# Fitting a helical minibinder to an HTH HARE-type domain

A binder for this site has to cover an uneven strip of nonpolar side chains while accommodating the charged and polar groups along its borders. Burying hydrocarbon releases water, but the gain depends on fit, and any polar group buried with it needs a partner. The target is an HTH HARE-type domain-containing protein from Halioglobus, and the sequence shown may be one domain of it. All structures and binding effects described here come from computation, and none is measured.

Target sequence: MNHPLLTVTDKVMNMIRSMVCLAMRVAHRRGATSDEIADFLSDWAPDSPGVYHTGLIERALEDLMSEGKVFQAGARWYLAGAVR

Starting binder sequence: MAESAKSSESDREKKRRYLKQMMEGMHNHHVRLFEFLDEMSAGGDPPSEEVLEKIMKEINRNEKIFKDNKKKAERLLEED

The binder has 80 residues and meets the target with two helices. Each round makes one replacement in the incumbent, the best design so far, and compares the result with it.

## Round 1: Position 33

The first replacement is L to N at position 33, in the binder's first helix, where leucine rests against target V12. Computed binding is essentially unchanged. The polar asparagine only grazes V12, which suggests that the starting design depends little on this contact. Leucine stays.

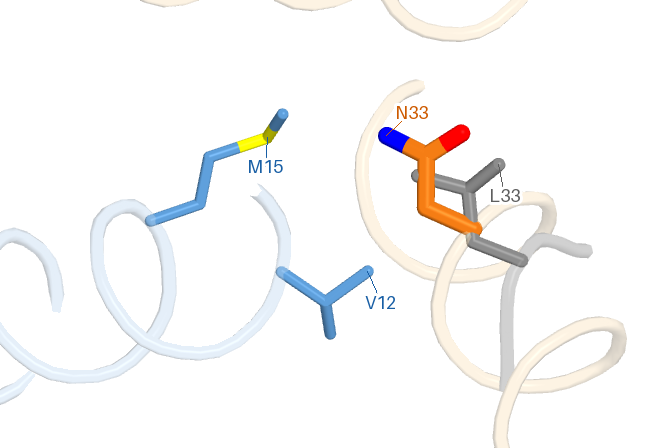
L to N at position 33 beside target V12 and M15, with the old side chain gray, the new one orange and target residues blue. Only one of the repeated predictions is pictured each time, with dashes for its possible hydrogen bonds; the discussion ignores those that don't recur across predictions.

## Round 2: Position 56

In the second helix, binder M56 lies against target T7 and V8. With M to V at position 56, the design ranks about level with the incumbent. Valine meets target P4 instead, so one nonpolar contact may simply compensate for another. The replacement is not kept.

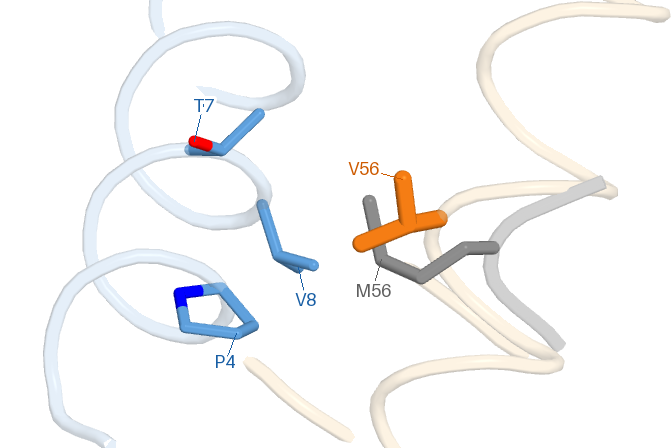
M to V at position 56, with target P4, T7 and V8.

## Round 3: Position 63

The replacement E to R at position 63 acts on a second-helix glutamate that forms a salt bridge with target K11. Computed binding goes down, and the variant cannot be placed reliably on the target. The likely cause is the exchange of an attractive charge pair for two neighboring positive charges. E63 is retained.

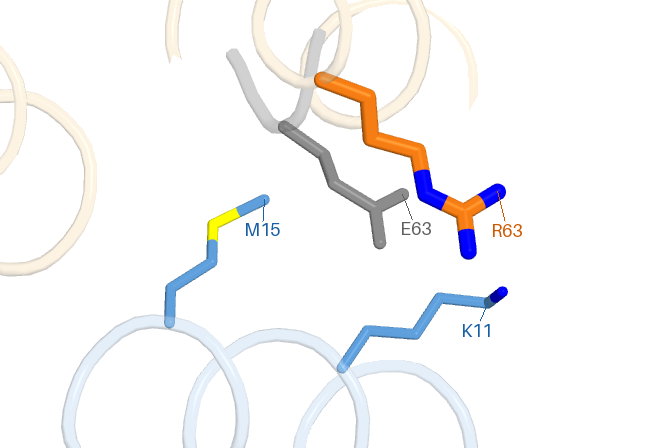
E to R at position 63, near target K11 and M15.

## Round 4: Position 40

Binder M40, in the first helix, touches target L5. The replacement M to V at position 40 is computed to be neutral. Valine still reaches L5, so the length of methionine appears unnecessary for this contact. The incumbent stands.

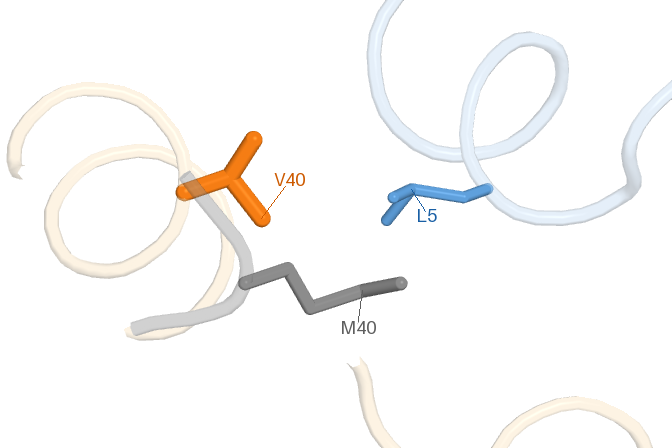
M to V at position 40 beside target L5, with the old binder laid onto the new pose.

## Round 5: Position 77

Late in the second helix, binder L77 leans on target R25 and V26. After L to I at position 77, the ranking hardly moves. Isoleucine keeps both partners and a backbone hydrogen bond to target R29 appears, while binder L33 loses touch with target V12. The two isomers seem to cover this patch similarly, and leucine remains.

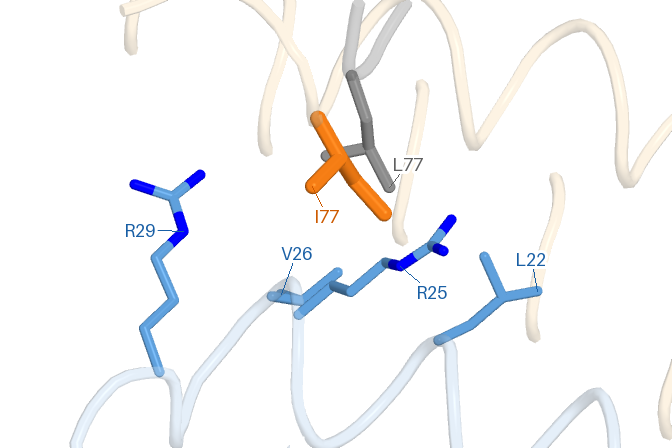
L to I at position 77, among target L22, R25, V26 and R29.

## Round 6: Position 23

Next comes M to F at position 23, where the first-helix methionine contacts target L22 and W44. The modelled interface improves, and this variant becomes the incumbent.

Phenylalanine keeps those partners and also reaches target A23, V26, F40 and L41. Its broad, rigid ring probably fills a hydrophobic pocket that methionine only partly occupies, with aromatic neighbors in F40 and W44. Nearby, binder L19 now meets target W44 and binder M26 meets target L22. Farther away, binder F34 loses target I16 and binder M56 loses target V8.

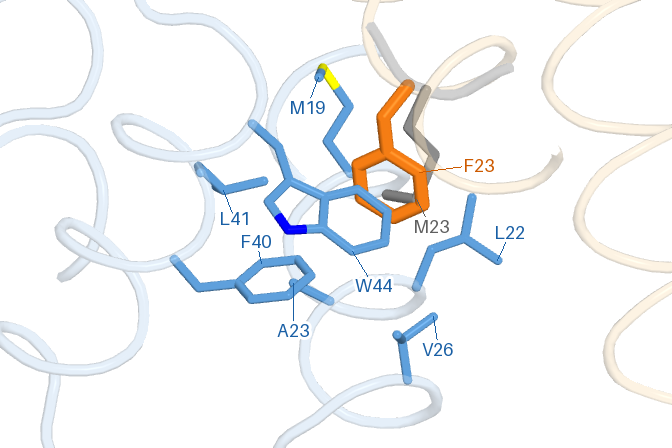
M to F at position 23, with target M19, L22, A23, V26, F40, L41 and W44.

## Round 7: Position 52

Binder L52, in the second helix, sits against target P4. The replacement L to Y at position 52 is computed to be unfavorable, and no dependable binding pose emerges. Tyrosine may be too bulky for this spot near the target's N-terminus, although without a pose that remains conjecture. Leucine is kept.

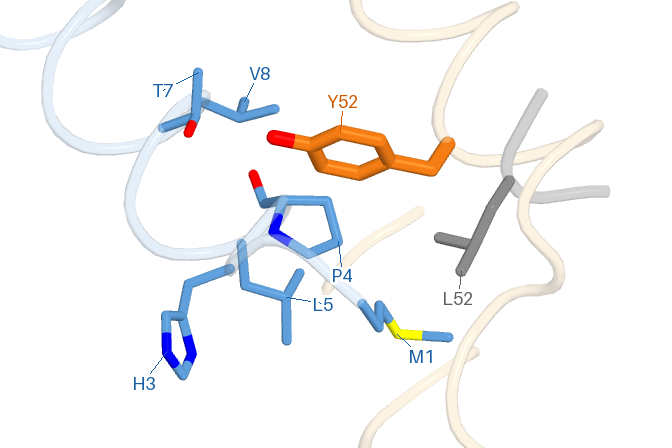
L to Y at position 52 near target P4, L5, T7 and V8, with the variant laid onto the earlier design's pose.

## Round 8: Position 26

The replacement M to V at position 26 shortens a first-helix side chain that lies across target M19 and L22. The variant ranks lower and is set aside.

Valine makes only glancing contact with target M15 and M19. Binder F23 also loses target A23 and F40, and binder H30 loses target M19, though binder L19 gains target V26. Methionine's reach seems to matter both for its own contacts and for seating the neighboring ring.

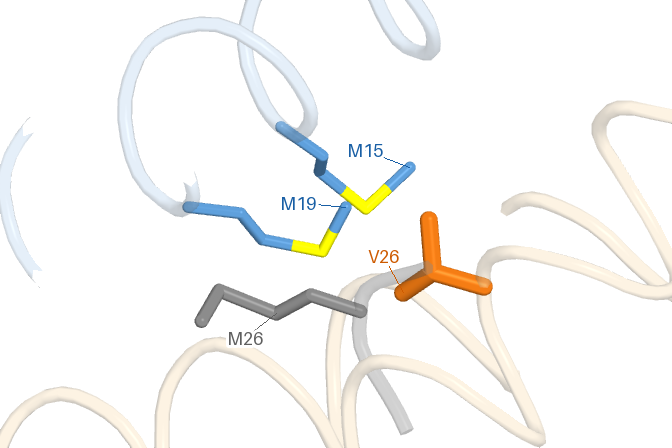
M to V at position 26 by target M15 and M19, with the old binder laid onto the new pose.

## Round 9: Position 24

In the incumbent, first-helix E24 just brushes target W44. With E to R at position 24, computed binding holds steady. Arginine forms a salt bridge with target D47, but such a pair on a loop may do little more than repay the cost of displacing water. Glutamate stays.

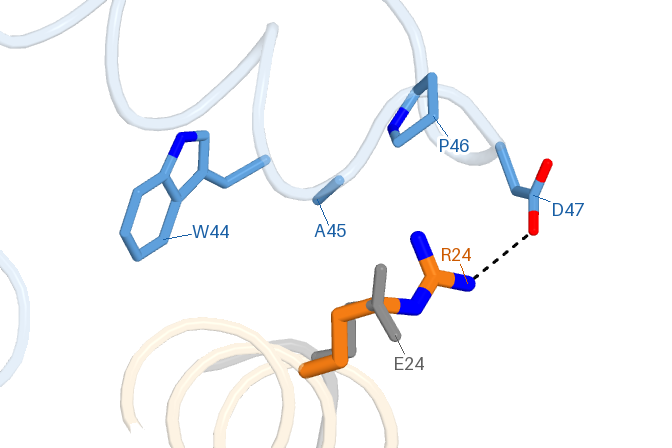
E to R at position 24, alongside target W44, A45, P46 and D47.

## Round 10: Position 40

The binder methionine touching target L5 is varied again, by M to L at position 40. The modelled interface is about as good as before. Leucine keeps L5, while binder L37 gains target V12 and binder H30 loses target M19. Taken with the valine result, this suggests that various aliphatic shapes can serve here. M40 remains.

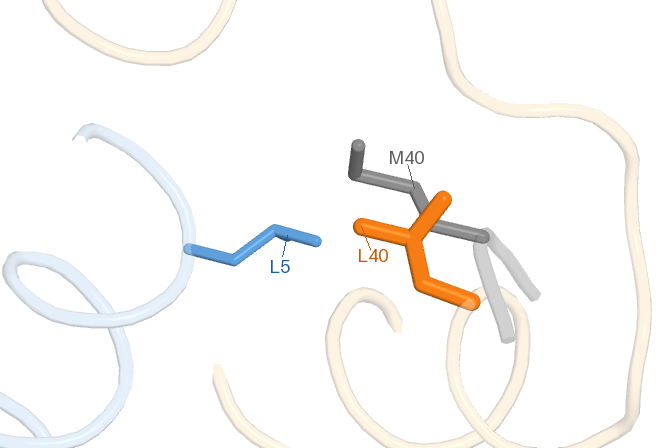
M to L at position 40, next to target L5.

## Round 11: Position 23

Binder F23 occupies the pocket lined by target L22, A23, V26, F40, L41 and W44. On replacing F to K at position 23, computed binding goes down sharply, and the prediction settles on no trustworthy pose. Lysine would bring a charge into nonpolar surroundings, a cost that neither methionine nor phenylalanine pays. The incumbent keeps F23.

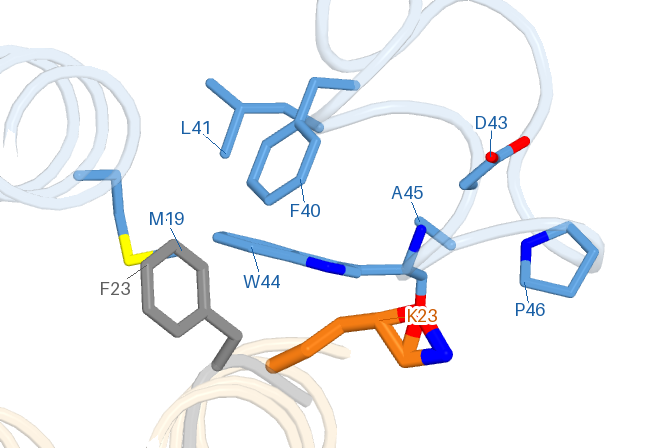
F to K at position 23, with target M19, F40, L41 and W44 among the residues drawn.

## Round 12: Position 19

One helical turn from F23, binder L19 rests on target W44. The replacement L to V at position 19 ranks lower, with the binder's placement left uncertain. Valine may be too short to cover the tryptophan well, and it is also less suited to a helix. Leucine is retained.

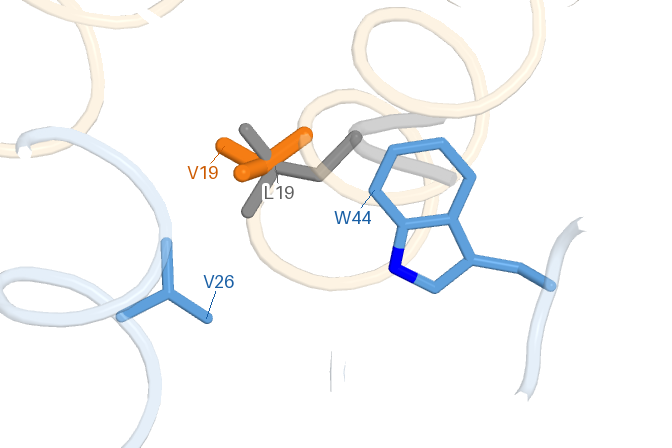
L to V at position 19, near target V26 and W44.

## Round 13: Position 74

The replacement E to L at position 74 concerns a second-helix glutamate in faint contact with target L22 and R25. Computed binding shows no clear change. Leucine settles against both residues, while binder L19 gains target V26 and binder L37 gains target V12. The contacts do not explain why this added packing brings no benefit. E74 stays.

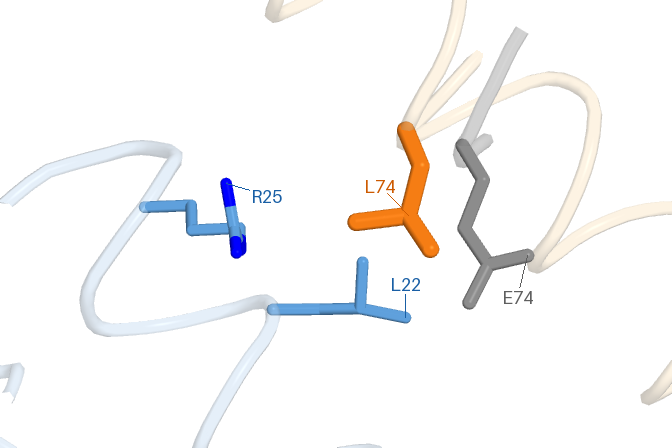
E to L at position 74, facing target L22 and R25.

## Round 14: Position 28

Binder N28, in the first helix, has no persistent partner on the target. With N to T at position 28, the design ranks higher and becomes the incumbent, now carrying F23 and T28.

Threonine makes no lasting target contact either. Binder L19 gains target V26 and binder L37 gains target V12, but the same contacts appear in round 13 without benefit. The effect is presumably indirect, and the contacts leave it unexplained.

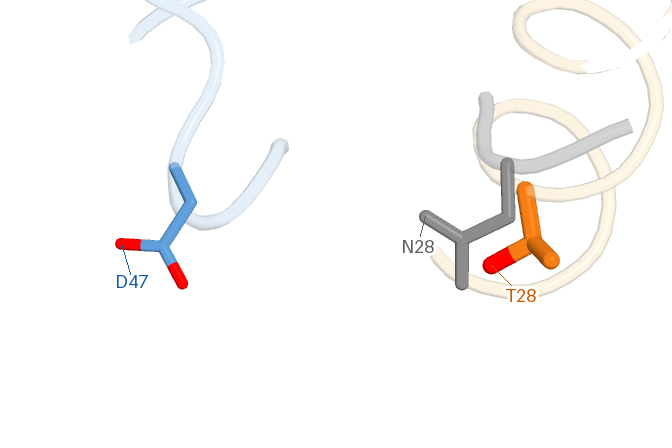
N to T at position 28, shown with target D47.

## Round 15: Position 33

Binder L33 still lies against target V12 when L to I at position 33 is tried. The modelled interface deteriorates markedly, so leucine stays.

Isoleucine only skims target V8 and V12. Binder F23 loses target A23 and V26, binder R16 shifts from target W44 to V26, and binder V31 and F34 pick up target V51 and M13, respectively. Since asparagine is tolerated in the starting design, weaker contact with V12 is unlikely to be the whole reason. Isoleucine branches next to the backbone, unlike leucine or asparagine, and may shift how the helix sits, though the two rounds use different incumbents.

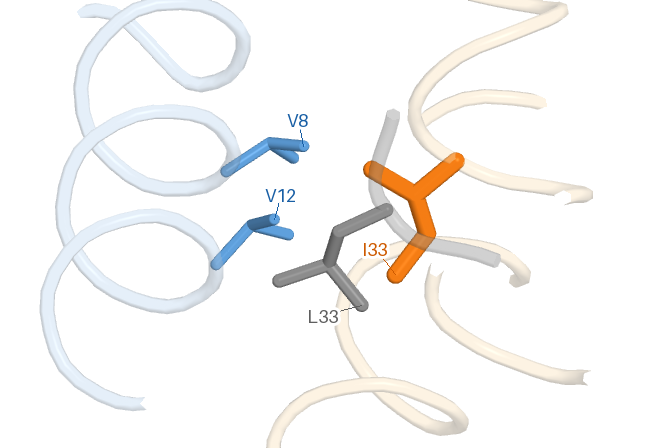
L to I at position 33 by target V8 and V12, with the old binder laid onto the new pose.

## Round 16: Position 19

Binder L19 now touches both V26 and W44 of the target. The replacement L to F at position 19 is computed to be strongly unfavorable and is discarded.

The new ring contacts target L22, A23 and F40, while binder F23 loses target A23, V26 and F40 and meets target M19. The two rings apparently compete for one pocket. With valine also ranking lower, position 19 seems to need a side chain of about leucine's size and shape.

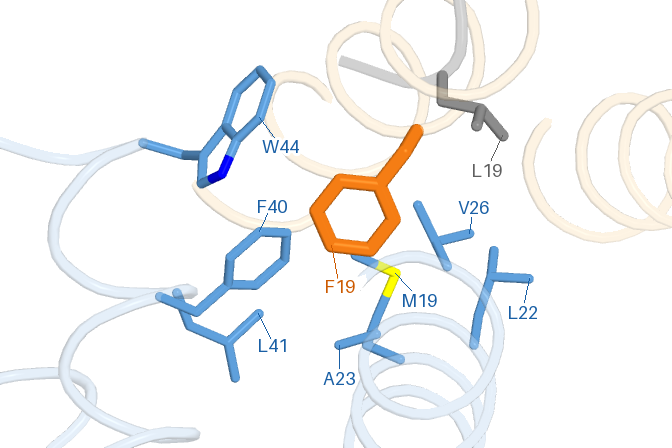
L to F at position 19, with target M19, L22, A23, V26, F40, L41 and W44.

## Round 17: Position 77

The replacement L to D at position 77 alters the binder leucine lying against target R25 and V26. This variant ranks far lower and has no well-defined pose. Nearby target arginines might seem to welcome an acid, but the tolerance of isoleucine suggests that the site needs nonpolar cover for V26 and the hydrocarbon stem of R25. L77 is kept.

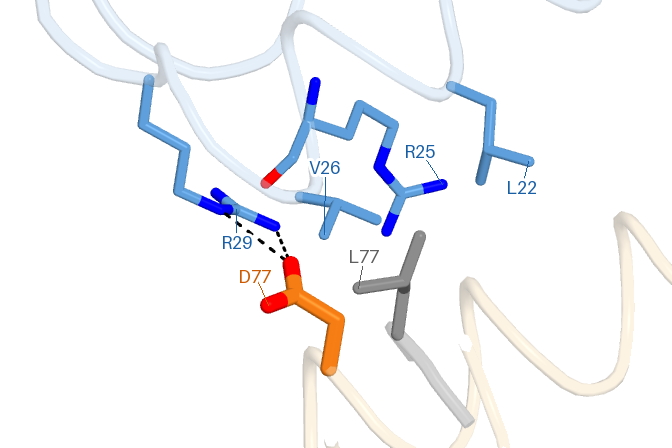
L to D at position 77, among target L22, R25, V26 and R29.

## Round 18: Position 30

In the first helix, binder H30 touches target M15 and forms a hydrogen bond with target Y52. With H to L at position 30, computed binding goes up substantially, and the variant becomes the incumbent.

Leucine gives up the hydrogen bond and nestles among target V12, M15, I16 and Y52. These largely nonpolar surroundings probably suit it better than a polar imidazole. The target's loop is also engaged differently: binder E24 and H27 both meet P46, and H27 trades a hydrogen bond to S48 for one to the backbone of D47.

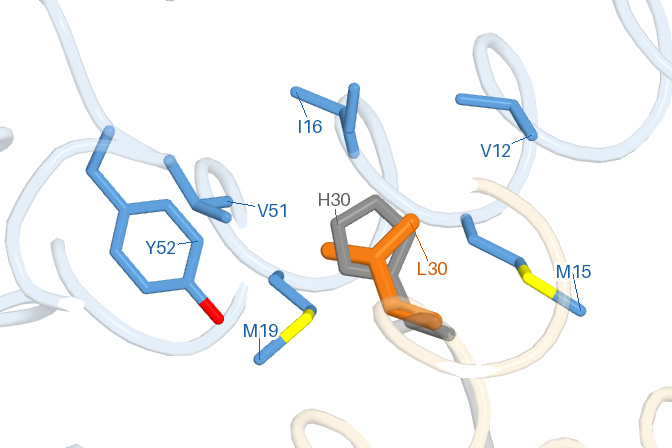
H to L at position 30, surrounded by target V12, M15, I16, M19, V51 and Y52.

## What the target asks of a binder

The best design combines M to F at position 23, N to T at position 28 and H to L at position 30. It ranks far higher than the start, and its interface is predicted with confidence.

Final binder sequence: MAESAKSSESDREKKRRYLKQMFEGMHTHLVRLFEFLDEMSAGGDPPSEEVLEKIMKEINRNEKIFKDNKKKAERLLEED

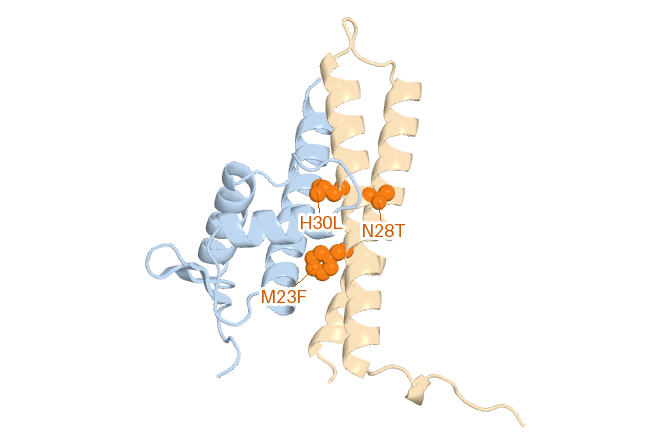
The whole final complex, with the target pale blue, the binder pale orange and the side chains that differ from the start as orange spheres.

The predictions favor a well-fitted hydrophobic face on the binder's first helix. Position 23 does best with an aromatic ring in the pocket by target F40 and W44, and position 30 with leucine against target V12, M15, I16 and Y52. Leucine at 19 and the long methionine at 26 flank the ring, and leucine is the safest choice at 33. Threonine is favored at 28 for reasons that remain unclear. Binder H27 supplies hydrogen bonds to target D47 and Y52, while F34 covers target V12 and V51, though neither position is varied.

On the second helix, the predictions favor leucine at 52, an acid at 63 opposite target K11, and leucine or isoleucine at 77. Binder positions 24, 40, 56 and 74 tolerate the replacements tried, with no computed gain.

The choices that the predictions disfavor are lysine at 23, aspartate at 77, a positive charge at 63, aromatic bulk at 19 or 52, and side chains branched next to the backbone at 19, 26 or 33.